A nanobody against a PIN-like protein from Streptomyces

A methionine projected from a helix of the target, a DUF5615 family PIN-like protein from Streptomyces, and offered a flexible, nonpolar surface beside a β-strand. A nanobody was modelled against this site and then mutated. Every structure and outcome described here was computed, and none was measured in an assay.

Target sequence: MPKSFHKHKLLFDEGMPPRRWYPRLNEHFDVKHIAHDFNMAGADDADIYDFSCKQQRIIVTINRDDFMALVGTREDAGAISVPDGHNAARVDGKLTSLLMRKTPKFFEGRLISLGGAEAKE

Starting nanobody: DVQLVESGGGLVQAGGSLRLSCAASGFTLSVYADYWGRQAPGKGREWVSGIILSNGRTAYASSVKGRFTISRDNAKNTLYLQMNNLKPEDTALYYCVKFVEIRGGSGRYSIFEAYWGQGTQVTVSS

In silico complex, binder last:
Amino acid sequence: MPKSFHKHKLLFDEGMPPRRWYPRLNEHFDVKHIAHDFNMAGADDADIYDFSCKQQRIIVTINRDDFMALVGTREDAGAISVPDGHNAARVDGKLTSLLMRKTPKFFEGRLISLGGAEAKE
Amino acid sequence: DVQLVESGGGLVQAGGSLRLSCAASGFTLSVYADYWGRQAPGKGREWVSGIILSNGRTAYASSVKGRFTISRDNAKNTLYLQMNNLKPEDTALYYCVKFVEIRGGSGRYSIFEAYWGQGTQVTVSS
Repeated sequence: MPKSFHKHKLLFDEGMPPRRWYPRLNEHFDVKHIAHDFNMAGADDADIYDFSCKQQRIIVTINRDDFMALVGTREDAGAISVPDGHNAARVDGKLTSLLMRKTPKFFEGRLISLGGAEAKE
Repeated sequence: DVQLVESGGGLVQAGGSLRLSCAASGFTLSVYADYWGRQAPGKGREWVSGIILSNGRTAYASSVKGRFTISRDNAKNTLYLQMNNLKPEDTALYYCVKFVEIRGGSGRYSIFEAYWGQGTQVTVSS
């Protein structure tokens, strides 16, 4: 574990697989799932966002646009969207790599899309 | 210097109309989307309507569908919200937001960041 990295706190939305599918993330960071760890299955995006603000957790989602209009409207920890269609091991690696290099401040008020070049025709 | 300046608010009777404007200056970043938000007294901020710049697609909160119309004049770099059939529950501070996209990690990810206007007050009397 790098001495200078921060122990990020993550909140997986309902669309994400169980956190046990992400061993690298769980080894380094505080990972929770909205349905499995907080018993909030069926919560809408606004309720998940409000809860993430109270918990100061970065939202992790496969649905970028669901949180686009919410991020930055309050003092939040930010959000990360991961590509739909990538397997959990690939997401685990990409997300761990990003979080190892960035501070919590980097994410605040922002939505980070790991899909990169979206909206290609 | 980035500036977003809203205008067009005011006091109006229920059933009336207002047109809000948001003029932007100083933006050197690529804007992904524009939207209008509002905040009623004692309540949290609420998304109202948005427009994606690349394809012009619009979306509306269910509470305003059919009454509000978002539009943009690209030549003037100005965002509009036409509000018709206003109701007392529409009373709020209305603010525009520009959501910019910044590429990071040599293109491996995108950063979406919101820039906020100061807001214009809309008050709908019954």

Residues are numbered sequentially along each chain, without an antibody numbering scheme. The methionine was target M68, which met nanobody Y32, F99 and F112. The nanobody's CDR3 ran along target strand R110–L114, with backbone hydrogen bonds from S110 and F112. All mutations were in the nanobody, and each variant was built on and compared with the best design so far, called the reference.

A114→P, late in CDR3, improved the modelled interface. Alanine had grazed target V71, and proline added only a faint contact with target G109. So little changed that the benefit may have come from proline restricting the loop's backbone. This variant became the reference.

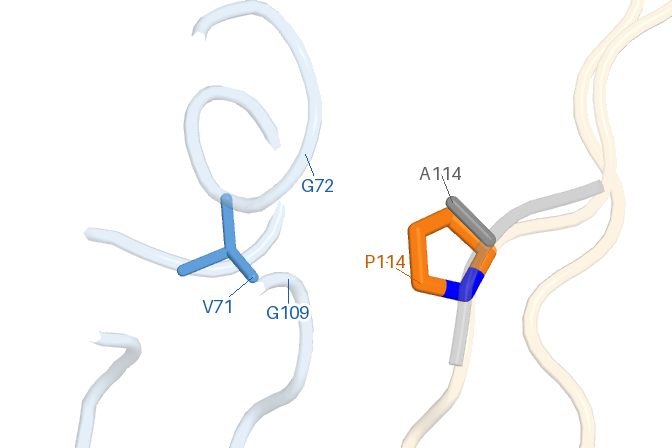
A114→P near target V71, G72 and G109, with the old side chain gray, the new one orange and target residues blue. The close-ups each come from a single predicted structure, whose polar contacts are dashed; the text follows the consensus of the predictions, so the two can differ.

Y109→S + E113→Q, both in CDR3, gave a much poorer predicted binder. Tyrosine had covered a hydrophobic patch of target L98, F106, I112 and L114, whereas serine only skimmed target S113–G116. Glutamine reduced a salt bridge with target R110 to a hydrogen bond, and the nanobody shifted on the target. Either loss could have been responsible.

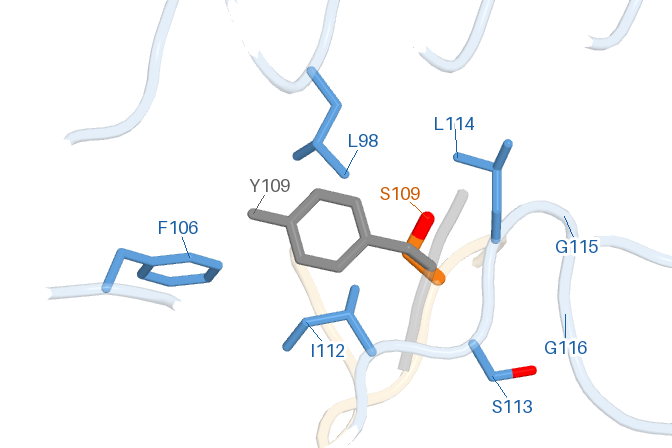
Y109→S beside target L98, F106, I112 and L114.

With Y32→H in CDR1, predicted affinity was lower. Tyrosine had lain against target R64 and M68 and hydrogen-bonded to the arginine. Histidine kept only the M68 contact, probably because it was too short to serve both.

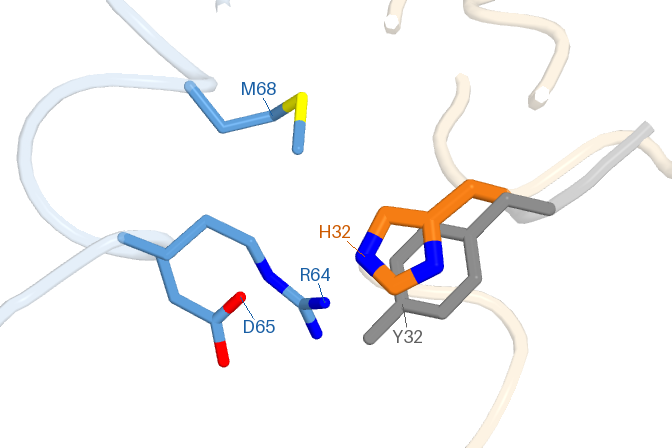
Y32→H beside target R64, D65 and M68.

R108→F in CDR3 scored about level with the reference. Arginine had made only glancing contacts, while phenylalanine rested against target K94 and E121 and formed a backbone hydrogen bond with target G115. The added contacts brought no evident benefit, and the mutation was not kept at this stage.

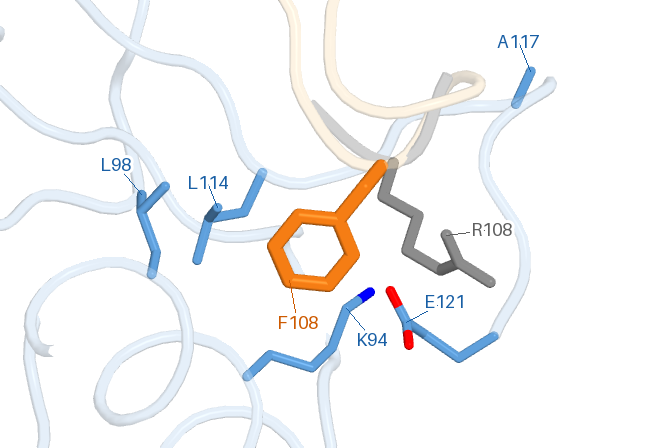
R108→F among target K94, L98, L114, A117 and E121.

F99→I, at the base of CDR3, was predicted to strengthen binding. Both side chains touched target M68, and nanobody Y32 actually lost its packing against target R64, so the contacts did not explain the gain. A smaller, branched side chain may simply have fitted better beside the methionine. I99 was carried forward.

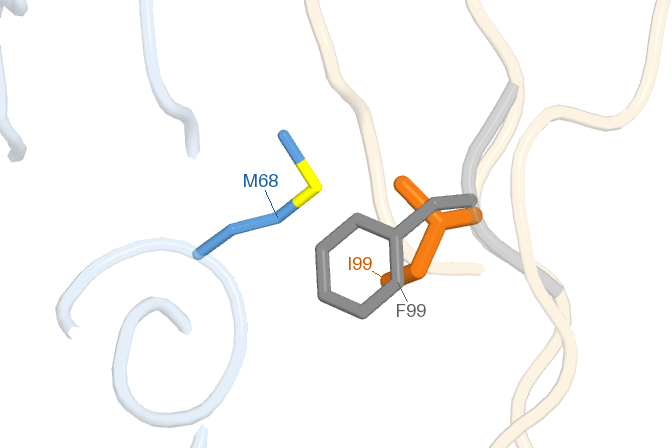
F99→I beside target M68.

The modelled interface deteriorated with S30→I + R108→G. Position 30, in CDR1, had no lasting target contact in either form. Glycine removed a positive charge near target R101 and made a backbone hydrogen bond with target G115. Elsewhere, nanobody Y35 and W47 gained hydrogen bonds to the target backbone, but Y32 lost its bond to R64, and framework residues R45 and W47 lost their packing on the target. The cost could not be assigned to either mutation.

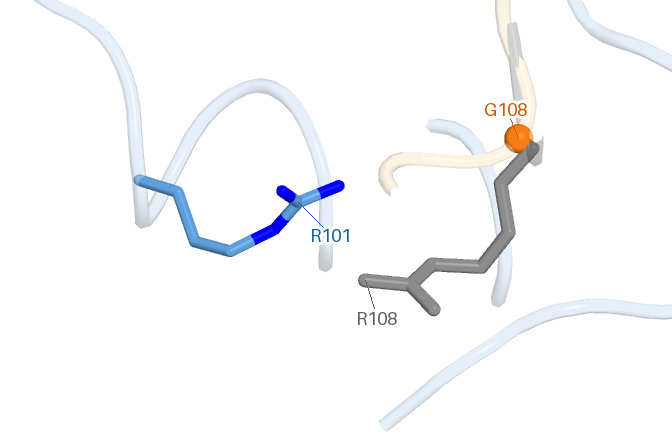
R108→G near target R101.

E101→D in CDR3 scored far below the reference. Neither acid made steady contact with the target. Nanobody Y35 gained a contact with M68, while Y109 lost its hydrogen bond to target K102, changes that hardly accounted for so large a fall. Glutamate's extra length may have helped to hold CDR3 in shape.

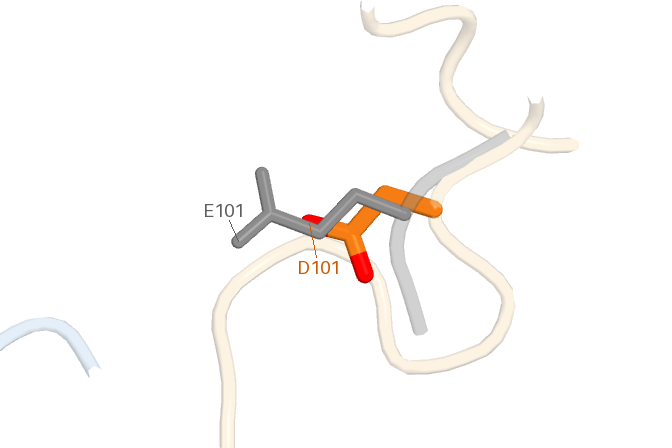
E101→D, with no target residue close enough to be drawn.

S106→G + R108→F left predicted affinity essentially unchanged. Nanobody position 106, in CDR3, stayed clear of the target. Phenylalanine again bonded through its backbone to target G115, this time lying against K94 and L114, and nanobody Y109 gained packing against target K102. Even with the like charge near target R101 removed, the pair offered no advantage and was set aside.

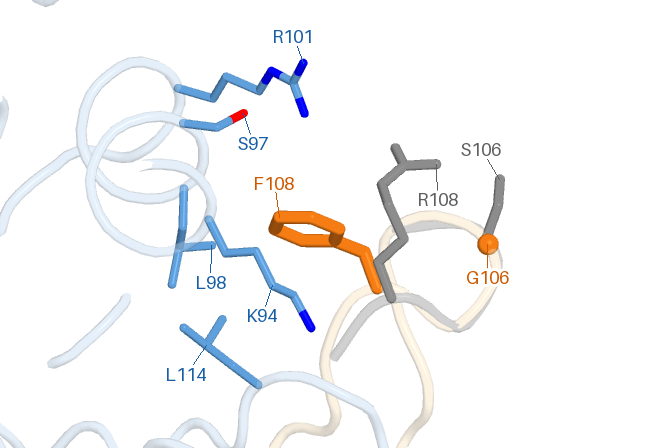
S106→G + R108→F, with target K94, S97, L98, R101 and L114.

Y35→G + R108→F produced a better predicted binder. Glycine in CDR1 gave up the tyrosine's contact with target A69, while F108 settled against target K94, L114 and A119 and bonded to the G115 backbone. Framework R45 exchanged packing against target T73 for hydrogen bonds to the G72 and T73 backbone, and Y109 leaned on target K102. Since R108→F had been neutral before, removing the tyrosine may have let the nanobody seat better, although Y35→G was never tried alone. Both mutations entered the reference.

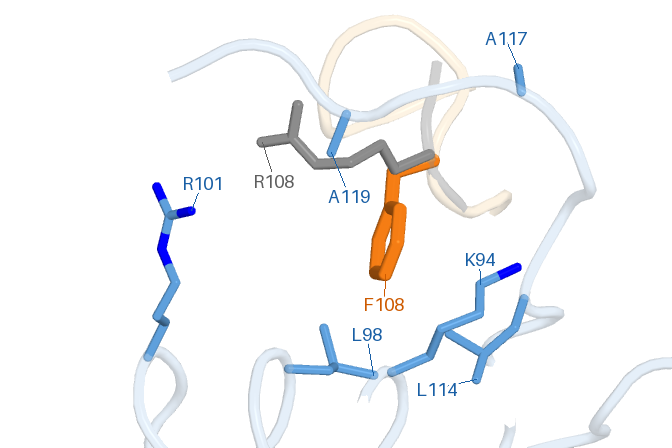
R108→F beside target K94, L98, R101, L114, A117 and A119.

I111→N, in the strand-pairing stretch of CDR3, was predicted to weaken binding greatly. Isoleucine had fitted against target F106, R110 and I112. Asparagine retained only I112, and nanobody Y109 lost its hydrogen bond to K102. A polar amide was presumably a poor match for this largely nonpolar surface.

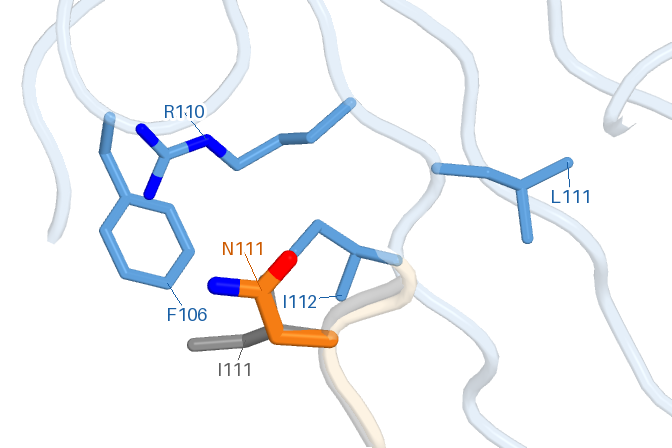
I111→N beside target F106, R110, L111 and I112.

Predicted affinity was also much lower with F112→Q. The ring had spanned helix and strand, touching target R64, M68, L111 and S113. Glutamine kept the backbone bond and packing with L111 and hydrogen-bonded to S113, but left the helix. Despite new contacts elsewhere, nanobody R45 and Y109 lost their hydrogen bonds to the target. The ring's link between helix and strand appeared to matter more than an added polar bond.

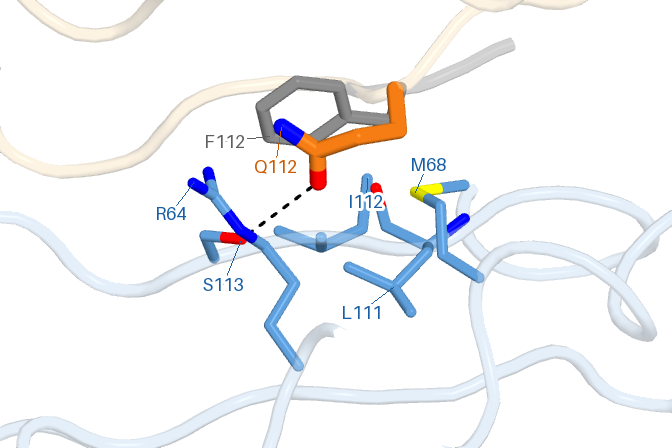
F112→Q beside target R64, M68, L111, I112 and S113.

Y109→L + E113→D scored below the reference. Leucine touched only target I112, abandoning the rest of the patch and the hydrogen bond to K102, and nanobody F108 slipped from target K94 and A119. Aspartate preserved both the packing and the salt bridge with target R110. This pointed to position 109 as the likelier cause, without proving it.

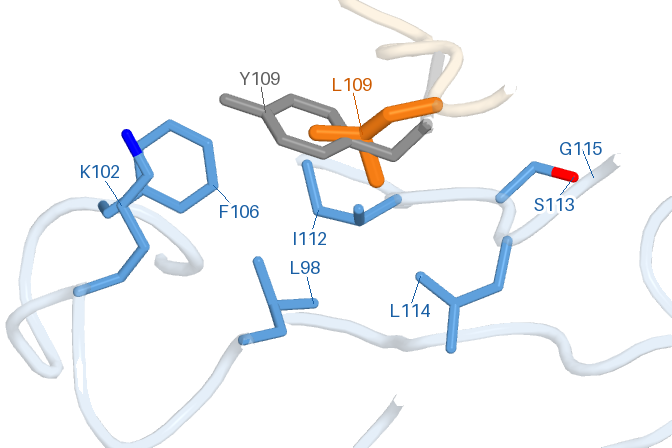
Y109→L beside target L98, K102, F106, I112 and L114.

Y109→R made little difference to predicted binding. Arginine left the hydrophobic patch, lay against target G115 and formed a backbone hydrogen bond with S113. Nanobody F108 gave up its contacts with K94, G115 and A119 and took up target L98, while the backbone of nanobody S106 bonded to target R101. This rearrangement seemed to compensate, suggesting that tyrosine was not the only workable residue here. The reference kept Y109.

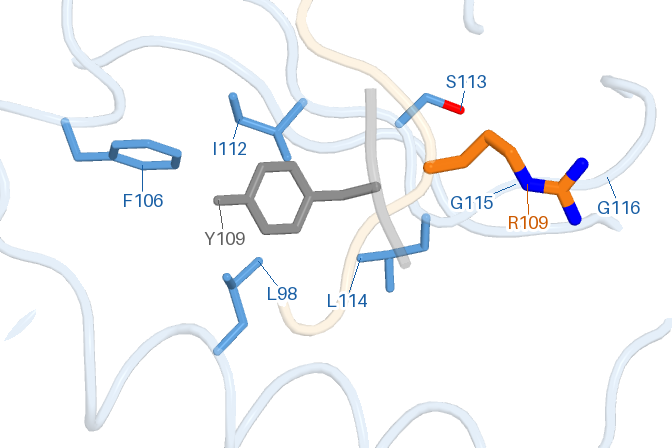
Y109→R beside target L98, F106, I112, S113, L114 and G115.

After S106→F, the modelled interface was about as good as before. Serine had brushed target A117, phenylalanine found no steady partner, and nanobody F108 lost its contact with target A119. The position apparently lay outside the working interface, and serine stayed.

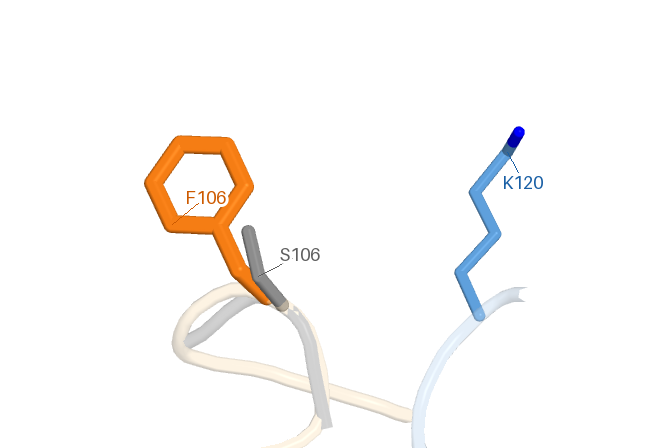
S106→F near target K120.

S110→L in CDR3 scored much the same as the reference. The backbone hydrogen bond to target S113 survived, and leucine added a contact with target G116. Nanobody W47 and I52 gained packing, while F108 and E113 lost some. The position seemed to contribute mainly through its backbone, and the mutation was not retained.

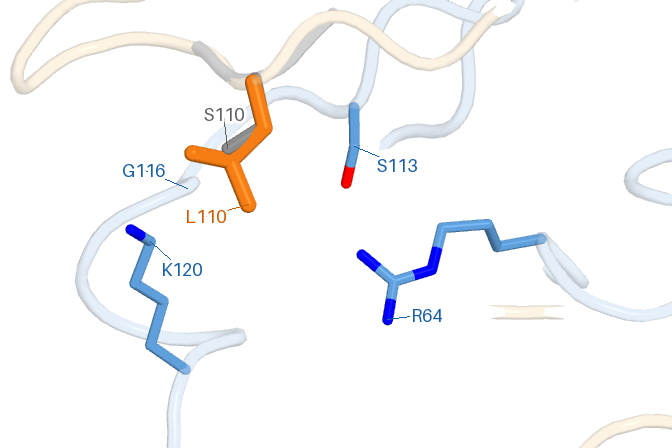
S110→L beside target R64, S113, G116 and K120.

With F108→R + F112→L, the modelled interface deteriorated sharply. Arginine lost the phenylalanine's packing and backbone bond and only grazed target L114. Leucine still met target R64, M68 and L111 but no longer reached S113, and nanobody R45 lost its bonds to the G72 and T73 backbone. The earlier neutral exchanges at position 108 cast suspicion on F112→L, though those had been made with Y35 still present.

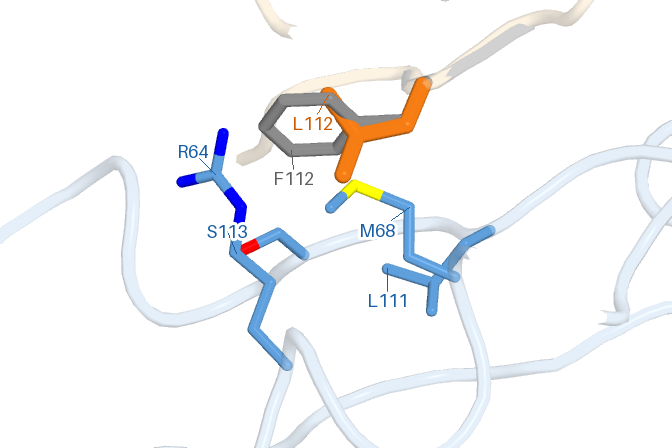
F112→L beside target R64, M68, L111 and S113.

Y109→H + I111→V yielded a poorer predicted binder. Histidine touched target I112 and L114 but not L98, K102 or F106. Valine kept target R110 and I112 but also fell short of F106. Both smaller side chains thus withdrew from the same target ring, a plausible cause whose shares could not be separated.

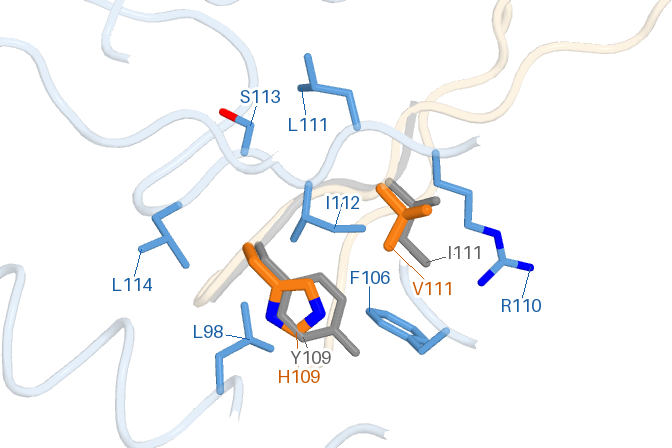
Y109→H + I111→V beside target L98, F106, R110, I112 and L114.

P114→F scored far below the reference. Proline had sat lightly against target V71, G72 and G109, whereas phenylalanine pressed against M68 and L111, and the nanobody moved. Its Y32 lost both the M68 contact and a hydrogen bond to target D65, and R45 lost its bond to G72. The large ring probably crowded an already occupied site.

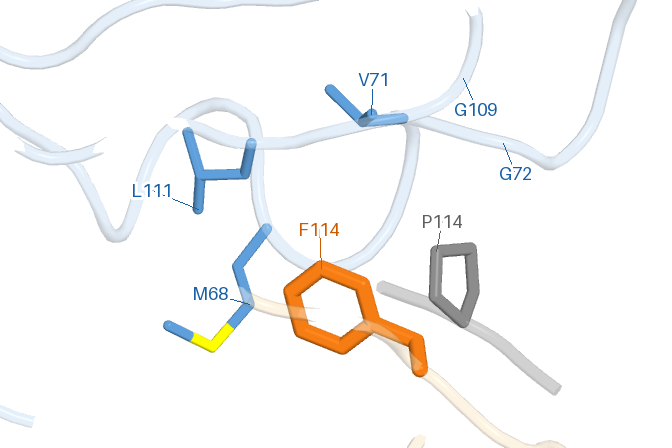
P114→F among target M68, V71, G72, G109 and L111.

The best design overall therefore carried Y35→G + F99→I + R108→F + A114→P. It scored far above the starting nanobody, and its interface was predicted with confidence.

Final nanobody: DVQLVESGGGLVQAGGSLRLSCAASGFTLSVYADGWGRQAPGKGREWVSGIILSNGRTAYASSVKGRFTISRDNAKNTLYLQMNNLKPEDTALYYCVKIVEIRGGSGFYSIFEPYWGQGTQVTVSS

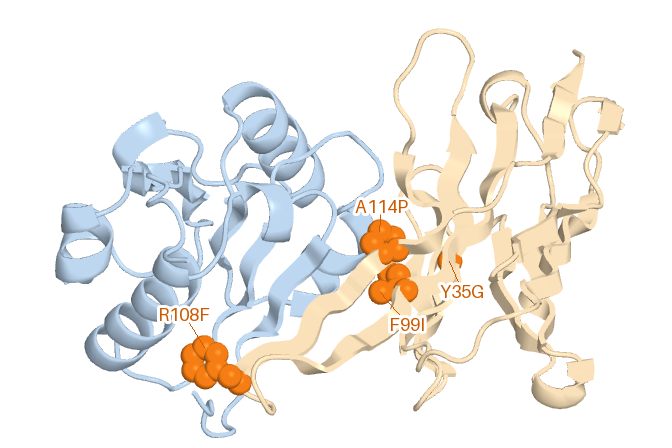
The final complex, with the target pale blue, the nanobody pale orange and the side chains that differ from the start as orange spheres.

Taken together, the predictions favored a CDR3 that paired with the target strand through the backbone of nanobody positions 110 and 112. The clearest side-chain preferences were phenylalanine at 112, linking target R64 and M68 to the strand, and isoleucine at 111, reaching target F106. Tyrosine at 109 suited the neighboring hydrophobic patch, though arginine did as well through different contacts, and smaller residues appeared only in paired mutations that scored lower. An acid at 113 maintained the salt bridge to target R110, but its value was never isolated.

Around target M68 and the adjoining loop, the models favored tyrosine at nanobody position 32, isoleucine at 99, proline at 114 and, together with F108, glycine at 35. Nanobody positions 106 and 110 tolerated larger side chains without gain. The predictions argued against polar side chains at 111 or 112, a bulky ring at 114, and shortening E101, even though that residue made no steady contact with the target.